A tyrosine on a β-strand marks this site on a phosphoesterase from an Erysipelotrichia bacterium, with hydrophobic side chains beside it and a run of aspartates nearby. The binder is a nanobody, numbered sequentially along its chain, as is the target. Every structure and every shift in binding here is computed, not measured.

Target: MVNYTKIVVMSDSHGYSGNVYFVMDKEKDAHYMFHLGDVCDWPDIFDDLVIIKGNNDYFDLPDKIVTEIAGLRFFLIHSHRQSGFNLKNRLVDLAKENDCDIVLYGHTHMYNDEFVDGIRLLNPGSLYYNRDRSDIGYMIIEIFDDKKYTVTRKFL

Starting nanobody: QVQLVESGGGSVQAGGSLRLSCAASGRTLGLDVMAWFRQAPGKERENVAVINIVLGITYYAESVKGRFTISRDNAKNTVYLQMNSLKPEDTAVYYCAARPPSSRLHTRADKYDYWGQGTQVTVSS

Predicted complex (target, then binder):
């Protein structure tokens, strides 16, 4: 019995599409590839990438996605309309309203991995520039049997 | 490998209904964009409907809007095409197709990696 799902999560590449291609090629065995917004390039150049609309994206893209993968429910959003001192509380409310276990969000250009009220909030940081000066990077989520999963930060 | 097997085709009088099924087997994890195409004799293969599971949306060709419904049963890895109010011009071989997840609905045949063998639908006057 081999139940294994690999999800790649990236965000805020801001037109540096070479970095997006690098991650997609490096992680090409992944089952899902998510970009959480501010891709800032023509979406048609990314065939196998699921792209959330950021505040600097002007093409027709989804503002949010609710999806279930390997028994875990994910809420995907850029979060620019929830930004502010209440960001985390607003994200938790959205997750609960949609019966989600995990929120994947972008916009802040800061890596985050924390639990708030039983909801896991994950931000892969930016593929362009992180506000905490950390190296640009992305996130891998690996789901195994019995909904056990790991989250790993990767750098370019 | 992924295998797609269509069923439910056949002959029906105009105004009738048919339900096509597409059963997916093999390594189907991550094949969340699925579509129906059709090809009438002497014509190019054309998109009929698309379902994008990750986005939760569907698309229909203008010629079938309001008459055809695409749906998916994730537990059975099966995609359906409910065809109502059938017309003679719906006569064609119907193909199921699948591809990896995307933010696009992909109505072009060359964007699909996996194809079924096709099932014949014949609508008589």

At the start, target Y32 is surrounded by binder D32 from CDR1, V54 from CDR2 and P101 from CDR3. Elsewhere in CDR3, R99, R104 and K111 form salt bridges with target D48, D44 and D47, respectively. Each variant is made from, and compared with, the best design so far, called the template.

S103T, in CDR3, ranks far higher. Serine already hydrogen-bonds to the backbone of target I51 and rests against that residue. Threonine keeps both interactions, adds a backbone-to-backbone hydrogen bond with target L49 and reaches L61 and P62, although binder L55 loses P62. Its extra methyl probably supplies packing while its branched shape favors an extended backbone. The edit enters the template.

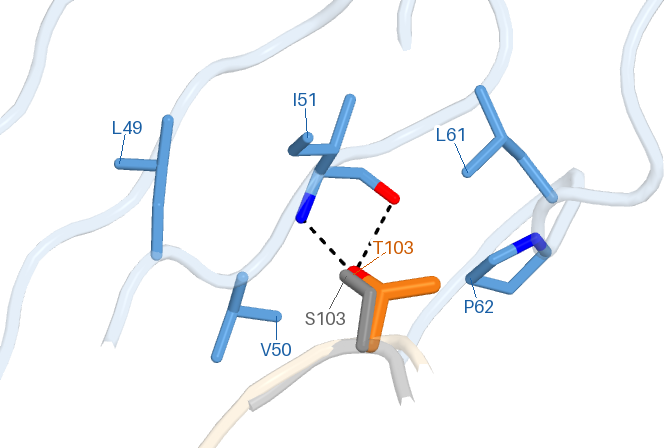
S103T beside target L49, I51, L61 and P62, with the old side chain gray, the new one orange and target residues blue. Dashes in these pictures mark polar contacts in a single prediction; the discussion ignores those that don't recur across predictions.

With I53V/V54A/R104Y, predicted affinity decreases sharply. In CDR2, position 53 loses a marginal contact with target T67, and alanine at 54 gives up valine's packing against target Y32, F34, V50 and T67. In CDR3, tyrosine stays against target P43 and D44 but lacks arginine's salt bridge to D44 and hydrogen bond to the D60 backbone. Lost packing and lost charge may both contribute.

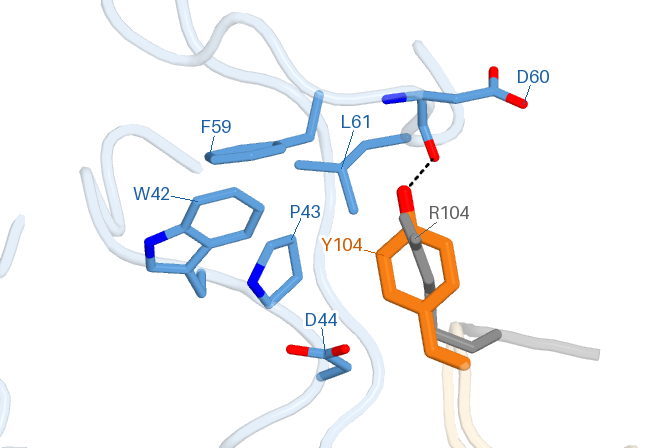
R104Y near target P43, D44 and D60.

P100R improves predicted binding. The CDR3 proline simply lies against target D48. Arginine preserves that contact, adds a salt bridge to it and hydrogen-bonds to the backbone of target K28 and A30. A long, positive side chain seems well suited to this combination of carboxylate and carbonyls, and R100 is carried forward.

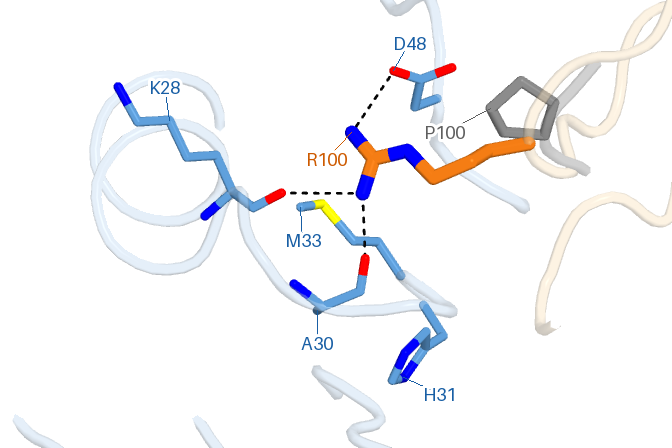
P100R with target K28, A30 and D48.

H106Y ranks lower. The CDR3 histidine has no stable target contact in this template, whereas tyrosine hydrogen-bonds to target D47. The contacts do not explain the decline, and histidine stays.

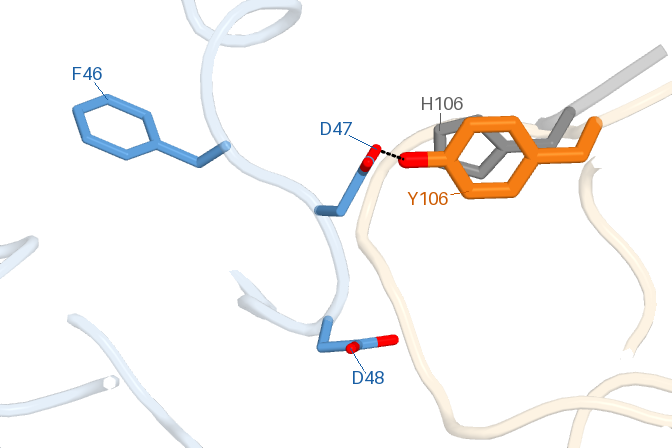
H106Y beside target F46, D47 and D48.

The reversal T103S reduces predicted binding. Serine retains the hydrogen bonds to the backbone of target L49 and I51 but loses L61 and P62. Elsewhere, binder V54 and S102 gain contacts, while R104 stops packing against target D44. Since the hydrogen bonds survive, threonine's advantage likely comes from its methyl group.

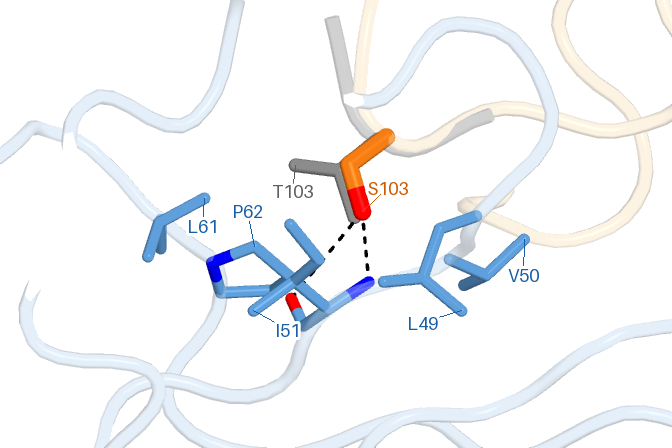
T103S with target L49, I51, L61 and P62.

P101R makes the nanobody far less likely to bind, by the model. This CDR3 proline sits against target Y32, and with arginine the complex cannot be placed reliably. A compact ring that also restrains the loop plausibly fits the aromatic surface better than a long, charged chain.

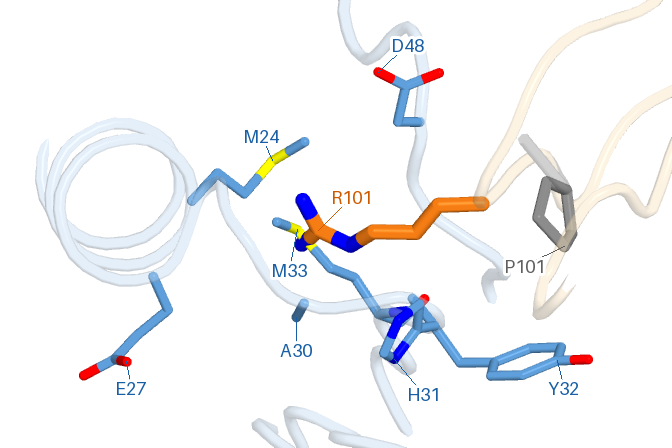
P101R laid onto the template's pose, near target H31, Y32 and M33.

For R99Y, also in CDR3, predicted affinity decreases greatly. Arginine pairs with target D48, while the tyrosine variant has no dependable binding orientation. A neutral ring cannot replace a salt bridge, which suggests that the charge matters even with binder R100 engaging the same aspartate.

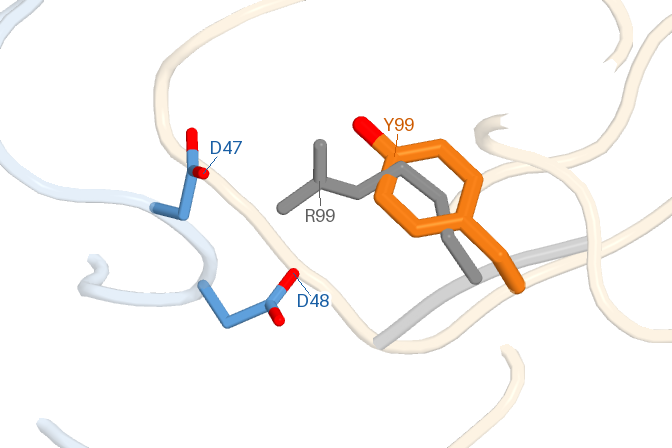
R99Y beside target D47 and D48.

L29V/S102T/T103H ranks far lower. In the template, CDR1 L29 rests on target T5 and H31, CDR3 S102 grazes target L49 and V50, and binder T103 combines backbone hydrogen bonds with packing. The variant's placement is too uncertain to read new contacts. Histidine may be too bulky at 103, but its effect cannot be separated from the other edits.

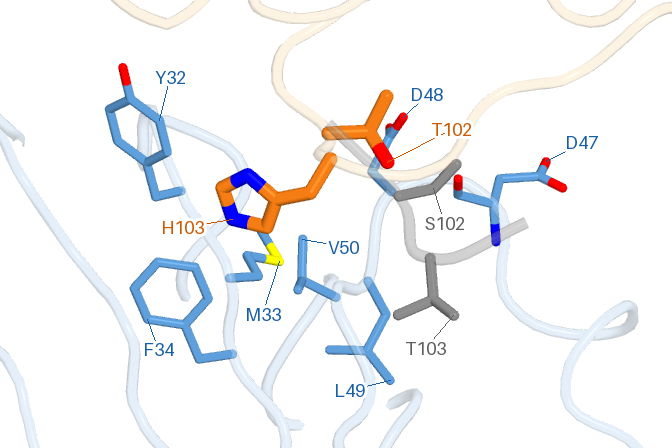
T103H and S102T laid onto the template's pose, near target D48, L49 and V50.

Predicted binding improves with M34L. Neither side chain at this CDR1 position makes lasting contact with the target, though binder S102 now settles against target D48. The benefit may be indirect, through the way the nanobody supports its loops. L34 joins the template.

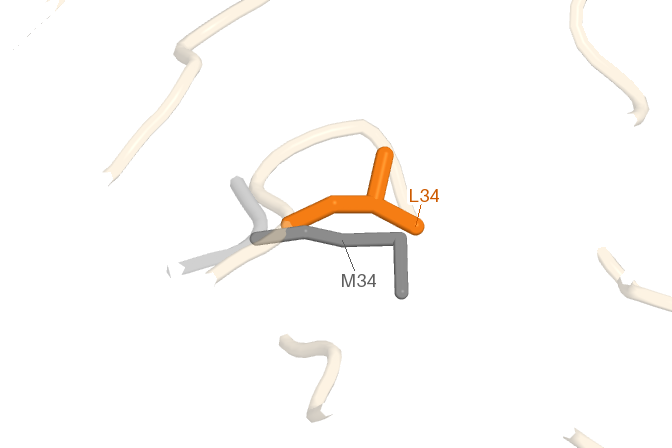
M34L, with no target residue close enough to draw.

L29A/I57R/A109P ranks higher. In CDR1, alanine packs against target H31, where leucine by now only skims Y4, T5 and H31. In CDR2, arginine brushes target D60 and P62, whereas isoleucine has no persistent partner. CDR3 position 109 stays off the target. Closer fit, charge attraction and a stiffer loop are all possible contributions, and the three edits are kept together.

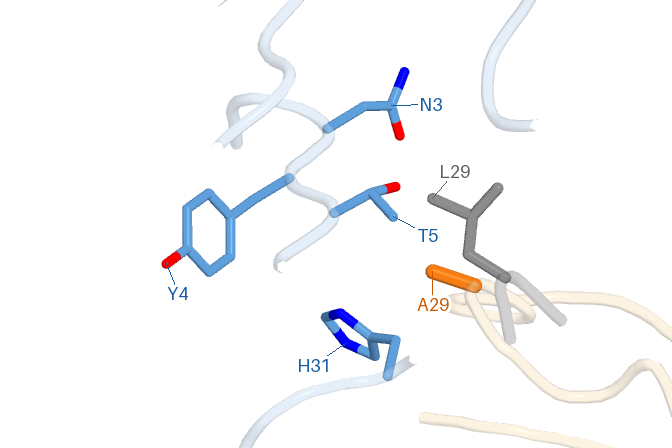
L29A near target Y4, T5 and H31.

P101L strongly reduces predicted binding. Leucine touches target Y32 and V50 just as proline does, but the surroundings suffer: binder D32 loses its packing against target Y32, binder V54 leaves target I65, and binder R100 loses its salt bridge to target D48. Together with P101R, this suggests that proline holds a loop shape on which other contacts depend.

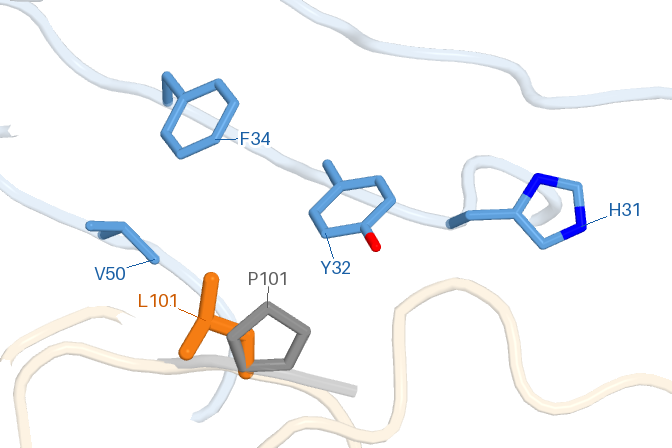
P101L with target Y32, F34 and V50.

By the model, A29L/D32W/L55V is less likely to bind. CDR1 tryptophan reproduces aspartate's hydrogen bond and packing with target Y32, but leucine at 29 loses target H31, and the shorter CDR2 valine trades target I65 for a faint touch on P62. Binder V54 and P101 also lose packing. New hydrogen bonds from binder R27 to target Y4, T5 and H31 apparently do not compensate.

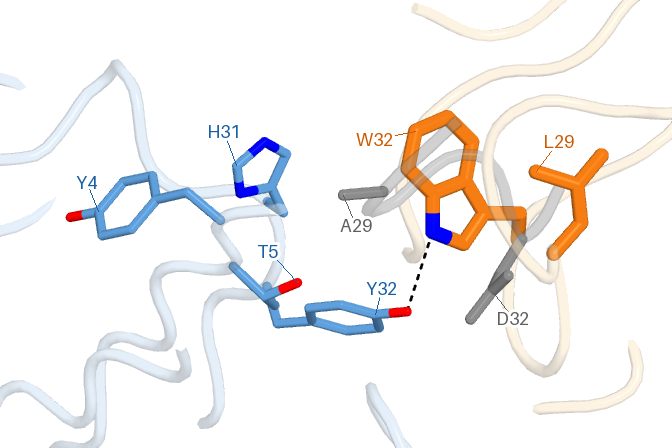
D32W and A29L near target T5, H31 and Y32.

Predicted affinity decreases steeply with R57L. Arginine lies only at the fringe of target D60 and P62, yet leucine leaves the model without a trustworthy pose. Attraction to the acidic D60 may matter, although such light contacts do not account for so large an effect.

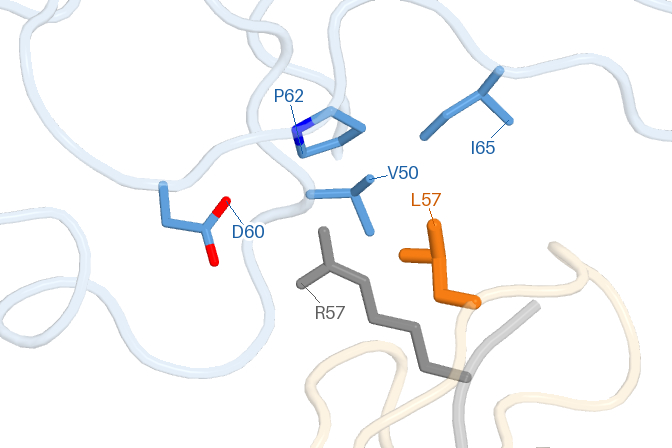
R57L with target D60, P62 and I65.

R57Y ranks lower, though less severely. Tyrosine forms no consistent contact in place of arginine's light ones, and binder P101 loses target V50. Both replacements remove a positive charge, which fits an electrostatic role for R57. It stays in the template.

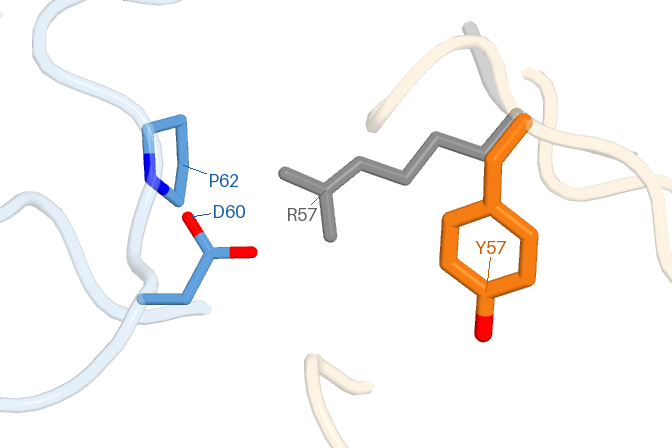
R57Y near target D60 and P62.

V54L leaves predicted binding essentially unchanged. Valine touches target I65, and the larger leucine extends to Y32, F34 and V50 as well. This hydrophobic patch appears to accommodate either, but the wider contact brings no clear gain, so valine remains.

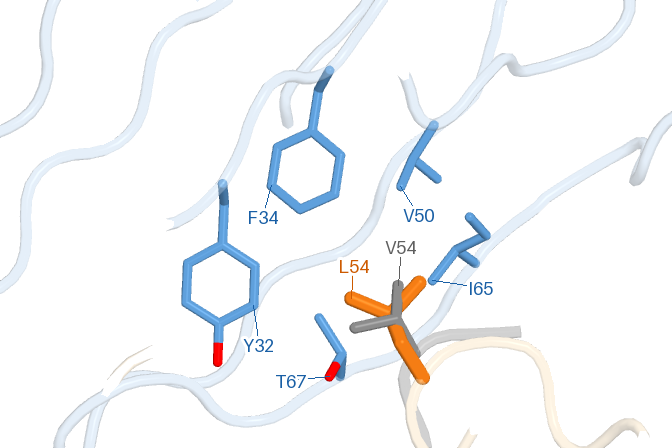
V54L among target Y32, F34, V50 and I65.

R99Y/R100Y/S102N ranks far lower. In the template, both arginines form salt bridges with target D48, and all three residues hydrogen-bond to the target backbone. No reliable arrangement emerges for the variant. R99Y alone is already very damaging in an earlier template, so the shares of the other two edits are unknown.

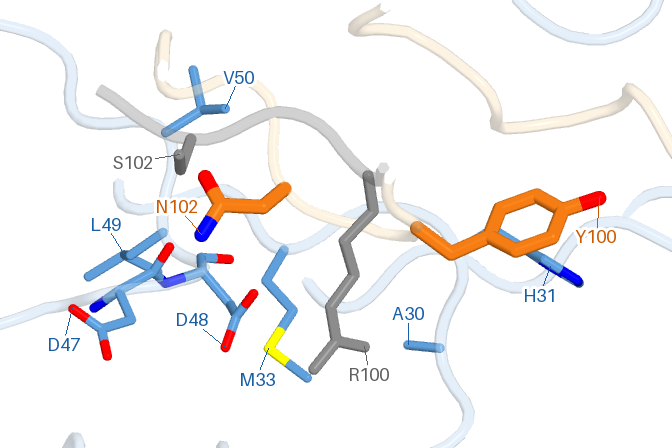
R100Y and S102N laid onto the template's pose, near target A30, D47 and D48.

The best design overall carries L29A/M34L/I57R/P100R/S103T/A109P. It ranks far higher than the starting nanobody, and its interface is predicted with confidence.

Final nanobody: QVQLVESGGGSVQAGGSLRLSCAASGRTAGLDVLAWFRQAPGKERENVAVINIVLGRTYYAESVKGRFTISRDNAKNTVYLQMNSLKPEDTAVYYCAARRPSTRLHTRPDKYDYWGQGTQVTVSS

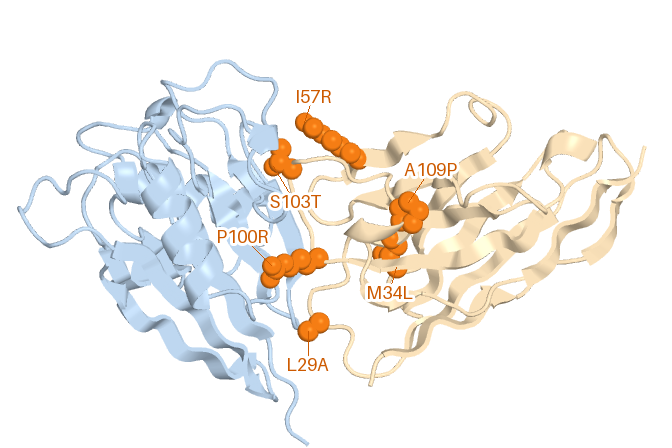
The final complex, with the target pale blue, the binder pale orange and side chains that differ from the start as orange spheres.

The predictions favor a positively charged CDR3 facing the target's aspartates. In the final model, binder R99 and R100 pair with target D48, and binder R104 and K111 with target D47, whose backbone also hydrogen-bonds to binder S102 and H106. The same loop does best with proline at 101, against target Y32 and V50, and threonine at 103, along the backbone of target L49 and I51.

Around this core, the favored binder has D32 on target Y32, valine or leucine at 54 and leucine at 55 against target I65, arginine at 57 near target D60, and leucine at 34 away from the interface. Alanine at 29 and proline at 109 are supported only as part of a group. The changes to avoid, by the model, are neutral replacements for R99 or R57, larger residues in place of P101, and serine at 103. Extra contacts alone are a poor guide, since neither tyrosine at 106 nor leucine at 54 increases predicted affinity.